The starting design is a nanobody (VHH) that rests its three CDR loops against a type II toxin-antitoxin system RelE/ParE family toxin from Flavobacteriia.

Target sequence: MKSFSIRVLKSAVADLDEAYEYYTDINPKLGERFIKIVNATINDLKKYPYYQIRYDSFRMKVINKFPYVIHYTLDEKKQIVFIYGIRNSYQNPKKYPKV

Starting nanobody: EVQLVESGGGLVQPGGSLRLSCAASGFIDGVYKDSWVRQAPGKGLEWVSYIMRSGRGMNYADSVKGRFTISRDNSKNTLYLQMNSLRAEDTASYYCARYFLLLGEPWVWGQGTLVTVSS

In silico complex, binder last:
Amino acid sequence: MKSFSIRVLKSAVADLDEAYEYYTDINPKLGERFIKIVNATINDLKKYPYYQIRYDSFRMKVINKFPYVIHYTLDEKKQIVFIYGIRNSYQNPKKYPKV
Amino acid sequence: EVQLVESGGGLVQPGGSLRLSCAASGFIDGVYKDSWVRQAPGKGLEWVSYIMRSGRGMNYADSVKGRFTISRDNSKNTLYLQMNSLRAEDTASYYCARYFLLLGEPWVWGQGTLVTVSS
Repeated sequence: MKSFSIRVLKSAVADLDEAYEYYTDINPKLGERFIKIVNATINDLKKYPYYQIRYDSFRMKVINKFPYVIHYTLDEKKQIVFIYGIRNSYQNPKKYPKV
Repeated sequence: EVQLVESGGGLVQPGGSLRLSCAASGFIDGVYKDSWVRQAPGKGLEWVSYIMRSGRGMNYADSVKGRFTISRDNSKNTLYLQMNSLRAEDTASYYCARYFLLLGEPWVWGQGTLVTVSS
């Protein structure tokens, strides 16, 4: 079974740090749960990244039980998933990641 | 790959202060948090403190809370531990460690720096 490599871009790193800090400040166990589910979601993308393109070249994957969405692009020839953002589900689409 | 190098350890009297540094080099991207961990002679590893990559989200073990301060300077890729009001029980090898948060990446550890608190 082929799997994709993952590249988490600087914008997604910043998003993740912010979200993780937010949940950890509420409750350290909540921060741990958030990261666990983020990891599970990314691991699913390593195996099955072919979700529908939603805007430009971006695809979106909902993070289960948290109001966040992974915004990513896919390089099928190089087998790379580029994670551009981890954004609140209620975010204004005009503020979505751009290539 | 990332390399972590600690410095600043030494001999200090009880009540004294030391500042440890941990310089990061090599690949510095990714999603991670940085920690100080210590090991007293003949004992297991004890987590001391962590800091998020952003410089926020600091946390401390109860044994050091109020006496130690973790910080970072991302322009220098360096992590710091300011240790004040040192006690004999703080004697240990101090390690910086980077834990990558995504997809179970392993810890990266420095070589350690020895802190001895003695009269």

Residues are numbered sequentially along each chain, without an antibody scheme. Val31 of CDR1 lies against target Val13 and Leu16, and Met52 of CDR2 against target Tyr20, all on a helical surface. In CDR3, Leu101 meets target Ile35, Leu102 meets target Val8 and Leu16, and Leu103 meets target Ile6 and Ile42, so this loop spans helices and a strand. The backbones of Leu101 and Leu103 also hydrogen-bond to target Asn39.

All structures and outcomes here are computed predictions, untested by experiment. Each design is made from the baseline, the best design so far, and compared with it.

Problem: Tyr32 in CDR1 has no lasting contact with the target. What does Y32R do?

Solution: The design ranks worse and cannot be placed reliably on the target. The tyrosine may support the shape of its own loop.

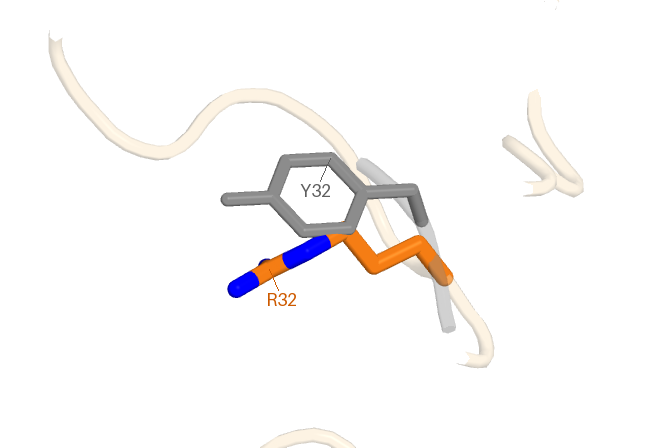
Y32R, with the old side chain gray and the new one orange; target residues, blue in close-ups, are too distant to appear. In every panel, a dashed line is a polar contact in that particular model; the discussion ignores those that don't recur across predictions.

Problem: Asp29 in CDR1 grazes target Lys10. How does D29P fare?

Solution: It ranks about level, so the baseline stays. Pro29 brushes target Val13, while binder Val31 loses its contact with that residue. The loop seems to accept proline's restricted backbone.

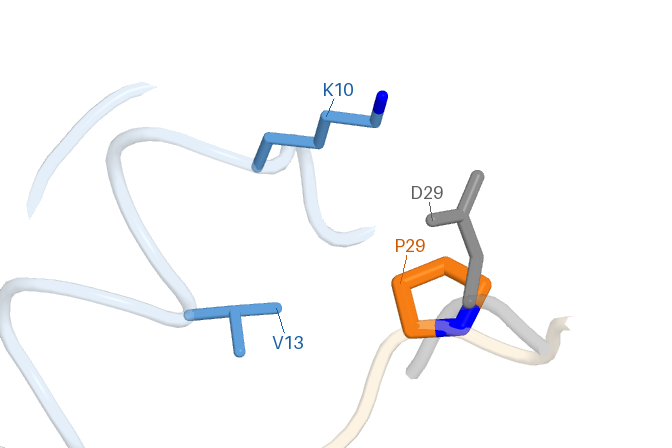
D29P beside target Lys10 and Val13.

Problem: In CDR2, Arg53 lightly touches target Val13 and Asp17, and Arg56 just reaches target Glu21. What follows from R53K with R56Y?

Solution: The pair is predicted to bind worse, and no dependable pose emerges. Removing the charge at position 56, near an acidic surface, may be the cost, but this design does not separate the replacements.

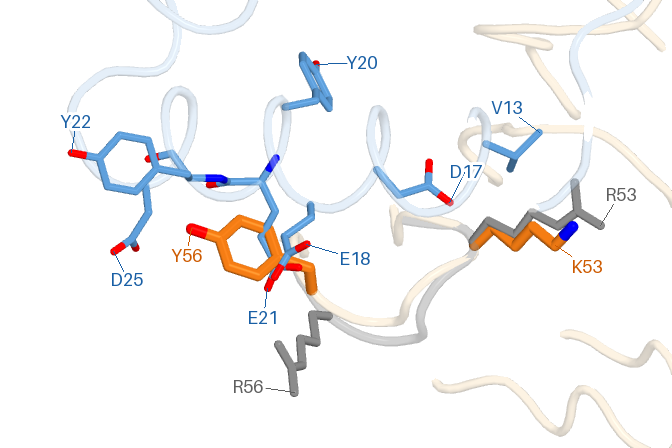
R53K and R56Y laid onto the earlier pose, near target Val13, Asp17 and Glu21.

Problem: Binder Asp29 skims target Lys10, and binder Met52 rests on target Tyr20. What about D29R with M52W?

Solution: This design scores below the baseline, with its placement uncertain. Tryptophan may be too bulky beside Tyr20, though the charge reversal could also contribute.

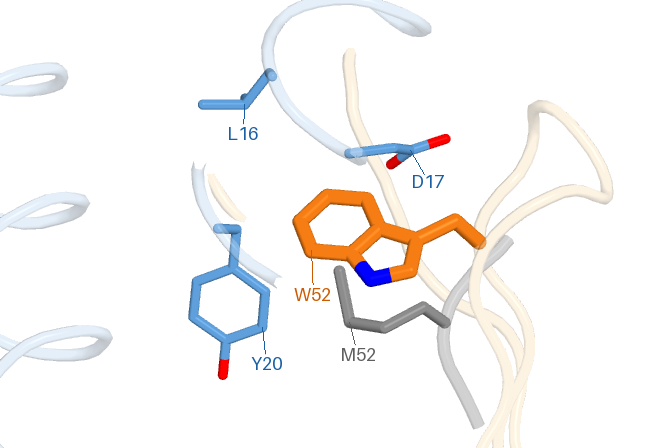
M52W with target Leu16, Asp17 and Tyr20.

Problem: Leu103 in CDR3 contacts target Ile6 and Ile42, and its backbone bonds to target Asn39. Does L103I change anything?

Solution: The replacement is predicted to be tolerated, without a gain, and is not kept. Ile103 retains the backbone bond and lies against target Asn39, Ile42 and Asn43, leaving Ile6. The shifted branch appears to trade one contact for others of similar worth.

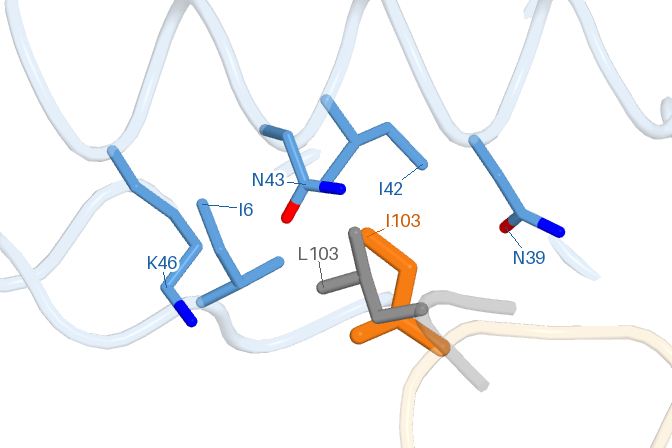
L103I among target Ile6, Asn39, Ile42 and Asn43.

Problem: Leu102 in CDR3 sits against target Val8 and Leu16. What happens when L102V shortens it?

Solution: The ranking is about the same, and leucine stays. Val102 contacts target Leu16 and Ile35, while binder Leu103 picks up target Val8 and loses its backbone bond to Asn39. The loop apparently can redistribute its hydrophobic contacts.

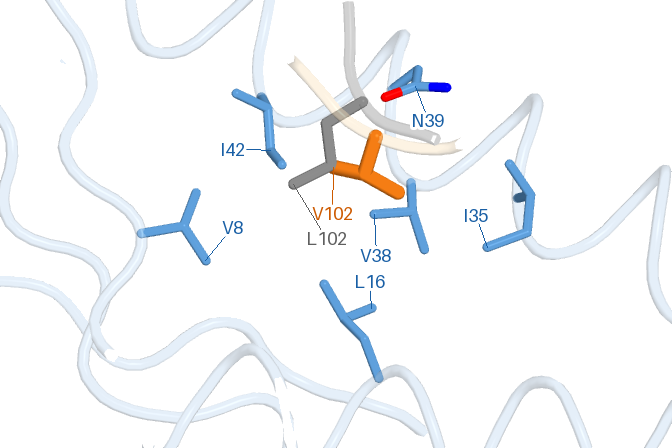
L102V with target Val8, Leu16 and Ile35.

Problem: Lys33 in CDR1 has marginal contact with target Tyr20, as Arg56 in CDR2 does with target Glu21. How do K33Y and R56Y fare together?

Solution: They are inferior by the score and yield no trustworthy pose. Losing two positive charges may reduce attraction to the acidic helix. Both designs containing R56Y rank worse, but neither tests it alone.

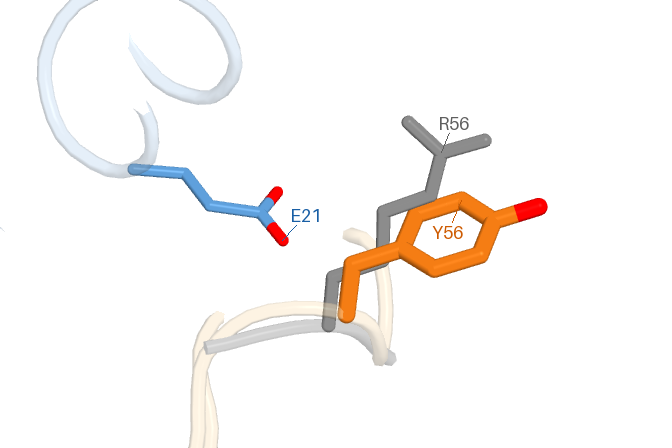
R56Y laid onto the earlier pose, beside target Glu21.

Problem: Ile28 in CDR1 makes no consistent target contact, and Gly57 in CDR2 only grazes target Glu21. What comes of I28T with G57V?

Solution: The design is predicted to bind better and becomes the baseline. Val57 lies against target Glu21 and Asp25, binder Tyr50 gains contact with target Thr24, and binder Arg53 with target Asp17. Thr28 stays off the interface, so the surface added by valine is the likelier cause, though it is not isolated.

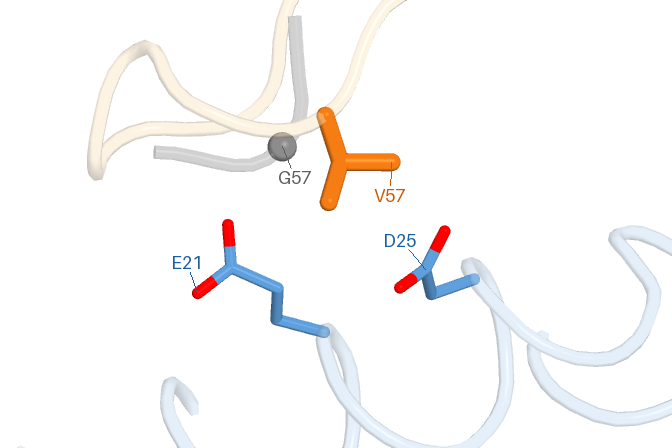
G57V beside target Glu21 and Asp25.

Problem: Binder Val57 now meets target Glu21 and Asp25, while Asn59 in CDR2 brushes target Pro28. What is the effect of V57E with N59S?

Solution: The result ranks far worse. Glu57 contacts target Thr24, and Ser59 has no stable partner. Binder Tyr50 and Met52 lose target Thr24, and binder Arg53 loses target Asp17. A carboxylate among acidic neighbors plausibly pushes the loop out of place, although N59S may share the blame.

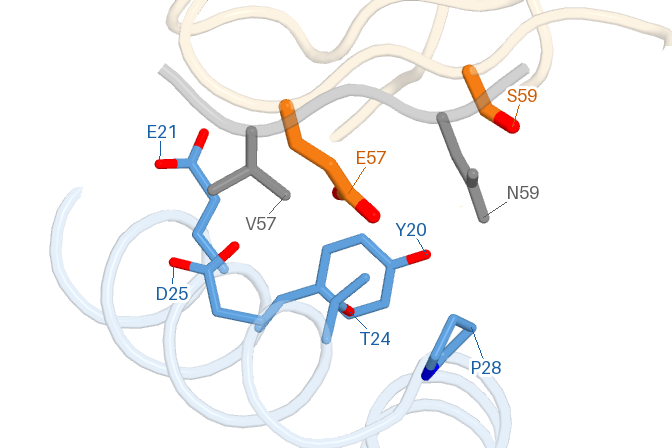
V57E and N59S with target Glu21, Thr24, Asp25 and Pro28.

Problem: Binder Lys33 skims target Tyr20, and Phe100 in CDR3 has no regular target partner. How does K33D with F100I compare?

Solution: It scores far below the baseline and has no reliable placement. Added negative charge may be repelled by the acidic helix, or the phenylalanine may brace CDR3; there are no contacts to settle the matter.

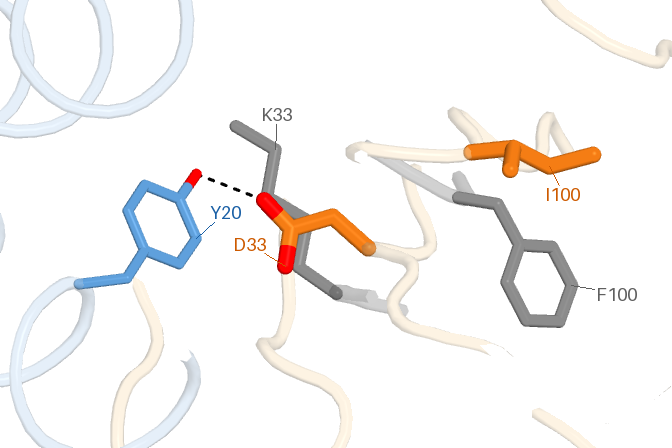
K33D and F100I with target Tyr20.

Problem: Val31 in CDR1 rests on target Val13 and Leu16, and Ser54 in CDR2 hydrogen-bonds to target Glu21. What do V31R and S54R do?

Solution: Predicted binding is far worse, and the pose is unresolved. Long, charged arginines probably fit poorly in a hydrophobic contact or in place of a compact hydrogen bond. Either replacement could be responsible.

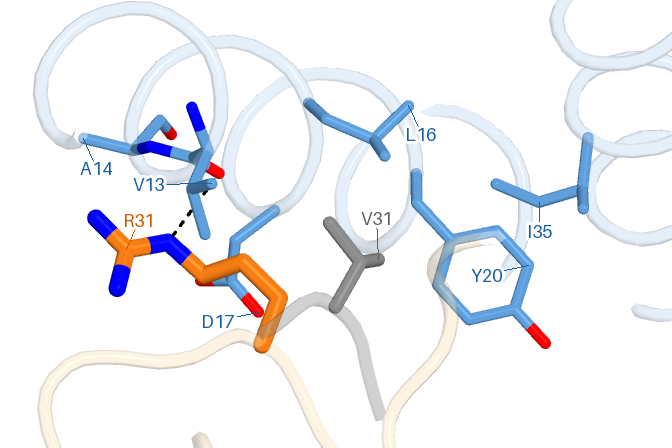
V31R near target Val13, Leu16, Asp17 and Tyr20.

Problem: Met52 in CDR2 lies along target Tyr20, Glu21 and Thr24. Where does M52L rank?

Solution: It is superior by the score and is carried forward. Leu52 keeps the same partners, and binder Arg53 and Ser54 gain backbone hydrogen bonds to target Glu21. Binder Val57 shifts from Glu21 to Thr24, and binder Arg56 gives up a salt bridge to Glu21. The shorter, branched leucine may let the loop settle around that glutamate.

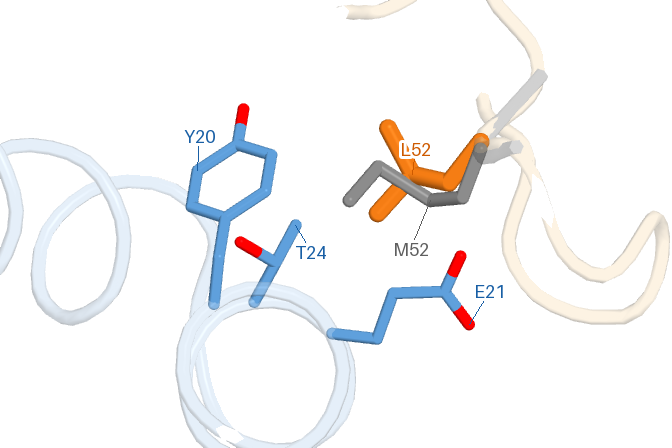
M52L against target Tyr20, Glu21 and Thr24.

Problem: In CDR2, Tyr50 lightly touches target Thr24 and Pro28, while Arg53 contacts target Asp17 and has a backbone bond to target Glu21. What results from Y50R with R53K?

Solution: The design roughly ties with the baseline and is set aside. Lys53 forms a salt bridge to Asp17, and binder Arg56 forms one to target Asp25. However, Arg50 finds no lasting partner, and binder Val57 loses target Thr24 and Asp25, so gains and losses may cancel.

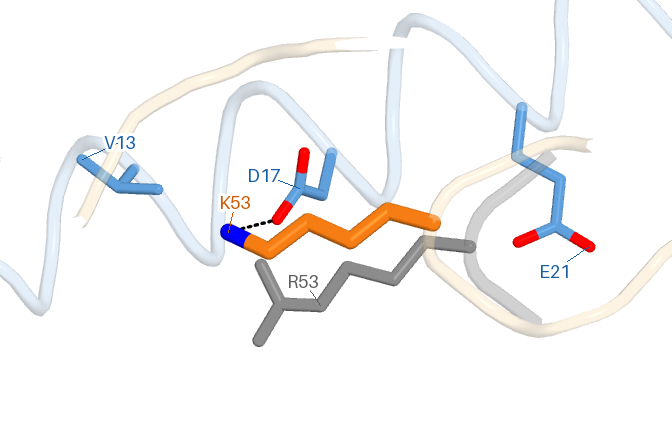
R53K with target Val13, Asp17 and Glu21.

Problem: Binder Arg53 still meets target Asp17 and bonds through its backbone to target Glu21. What does R53K do alone?

Solution: The replacement is predicted to be advantageous and joins the baseline. Lys53 keeps both interactions and adds the salt bridge to Asp17, perhaps because its shorter chain places the charge better. This suggests that Y50R and R56Y masked its benefit earlier, although R56Y was tried on a different baseline.

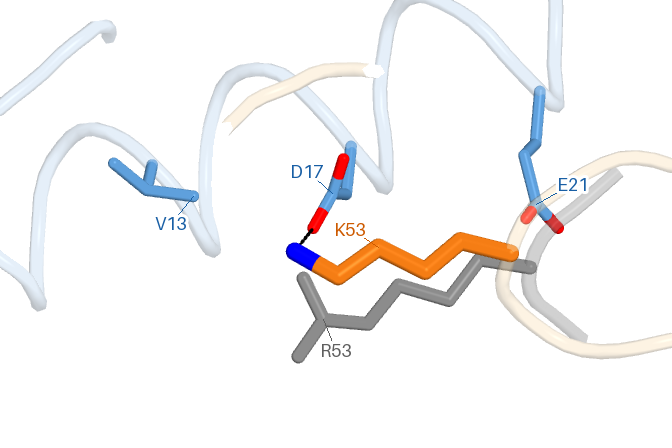
R53K beside target Val13, Asp17 and Glu21.

Problem: Binder Leu52 covers target Tyr20, Glu21 and Thr24, and binder Ser54 bonds to Glu21 through both backbone and side chain. How do L52T and S54D fare?

Solution: Together they rank worse. Thr52 hydrogen-bonds to Glu21 but loses Tyr20 and Thr24. Asp54 loses the serine's bonds and puts negative charge against Glu21. Reduced packing and repulsion are both plausible costs.

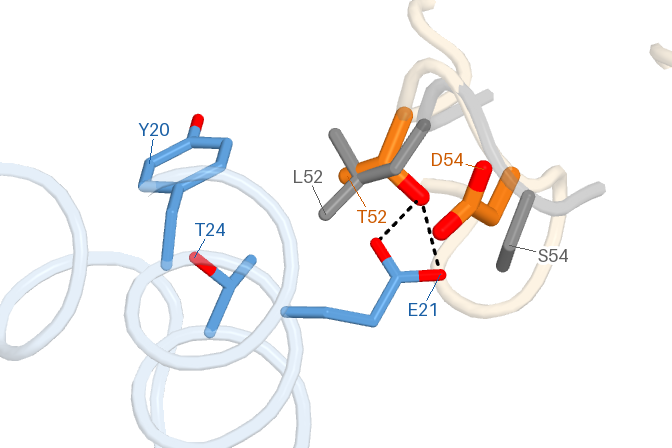
L52T and S54D with target Tyr20, Glu21 and Thr24.

Problem: Glu105 in CDR3 has no persistent contact with the target. Does E105P matter?

Solution: The score is essentially unchanged, and the baseline stands. Pro105 also stays clear of the target, which probably explains the indifference.

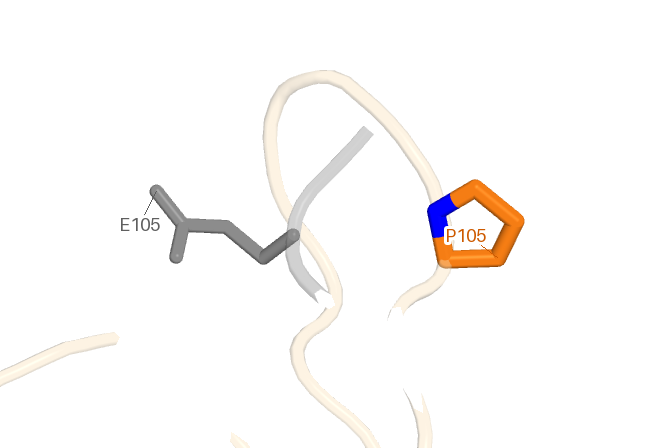
E105P, with the old binder laid onto the new pose and no target residue near enough to draw.

Problem: Binder Ser54 hydrogen-bonds to target Glu21, and binder Leu102 contacts target Val8 and Leu16. What follows from S54N with L102F?

Solution: The design is predicted to bind far worse. Phe102 keeps its partners and adds target Val38 and Ile42, but Asn54 touches Glu21 without bonding to it. Binder Leu52 loses Glu21 and binder Val57 loses target Thr24 and Asp25, while binder Arg56 gains a salt bridge to Asp25. Disruption of CDR2 may outweigh the new contacts, or the ring may crowd its site.

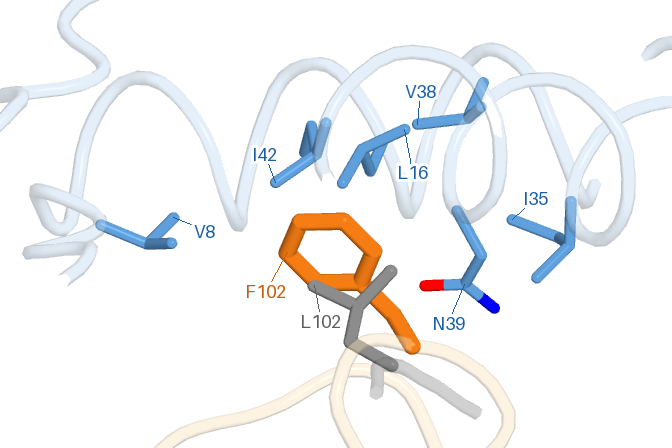
L102F among target Val8, Leu16, Val38 and Ile42.

Problem: Gly30 in CDR1 grazes target Val13 and Asp17, and binder Ser54 holds target Glu21 by hydrogen bonds. What about G30K with S54D?

Solution: The pair is predicted to be damaging. Lys30 only brushes Val13, and Asp54 again sets like charges together at Glu21. Binder Asp29 gains target Lys10 and binder Arg56 forms a salt bridge to target Asp25, but binder Val57 loses Thr24 and Asp25, and binder Leu102 loses target Leu16. Repulsion at position 54 is the likeliest explanation, though unproven.

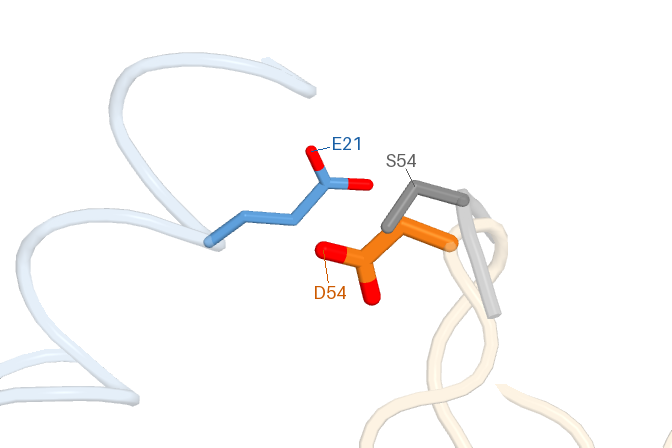
S54D beside target Glu21.

Problem: In CDR1, Asp29 now skims target Val13, and Gly30 skims target Val13 and Asp17. How does D29P with G30N compare?

Solution: It scores above the baseline and replaces it. Both new residues touch Val13 only faintly, while binder Val31 moves from target Val13 to Tyr20. These contacts hardly explain the gain, which may come from a stiffer loop. D29P alone was neutral in the starting design, so Asn30, the combination or the changed background could matter.

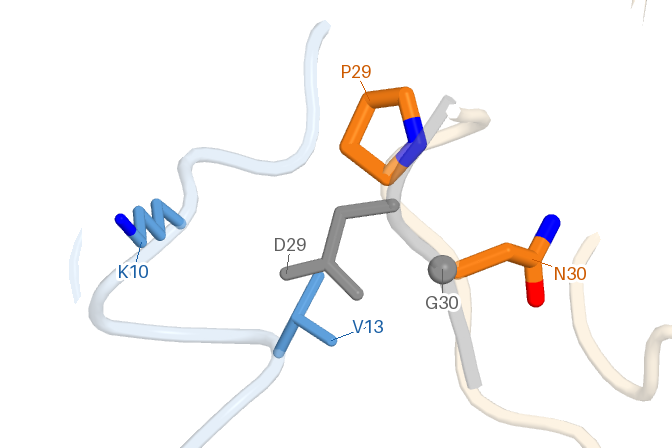
D29P and G30N near target Lys10 and Val13.

This last design is the best overall. It carries I28T, D29P, G30N, M52L, R53K and G57V, ranks far better than the start, and has a confidently predicted interface.

Final nanobody: EVQLVESGGGLVQPGGSLRLSCAASGFTPNVYKDSWVRQAPGKGLEWVSYILKSGRVMNYADSVKGRFTISRDNSKNTLYLQMNSLRAEDTASYYCARYFLLLGEPWVWGQGTLVTVSS

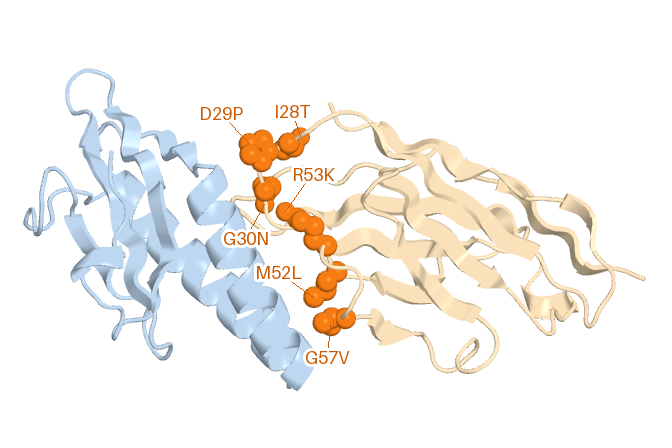
The final complex, with the target pale blue, the binder pale orange and side chains that differ from the start as orange spheres.

Against this target, the predictions favor a binder that serves both a hydrophobic patch and an acidic helix face. The patch suits aliphatic side chains: binder Val31 against target Leu16 and Tyr20, and binder Leu101, Leu102 and Leu103 across target Ile6, Leu16, Tyr20, Ile35 and Ile42, with backbone bonds to target Asn39. Valine at 102 or isoleucine at 103 is tolerated.

Along the acidic face, they favor leucine at binder position 52 over target Tyr20 and Thr24, lysine at 53 paired with target Asp17, a small hydrogen-bonding serine at 54 for target Glu21, and valine at 57 against target Thr24 and Asp25. Binder Pro29 with Asn30 is also favored, possibly for loop shape.

The predictions disfavor arginine at binder position 32, even though the tyrosine there makes no lasting target contact. On the less certain evidence of paired replacements, they also argue against acidic residues at binder positions 33, 54 and 57, larger side chains at 31, 52 and 54, and tyrosine at 56. Added contacts or salt bridges do not raise the ranking in the designs where CDR2 also loses its close fit to the helix.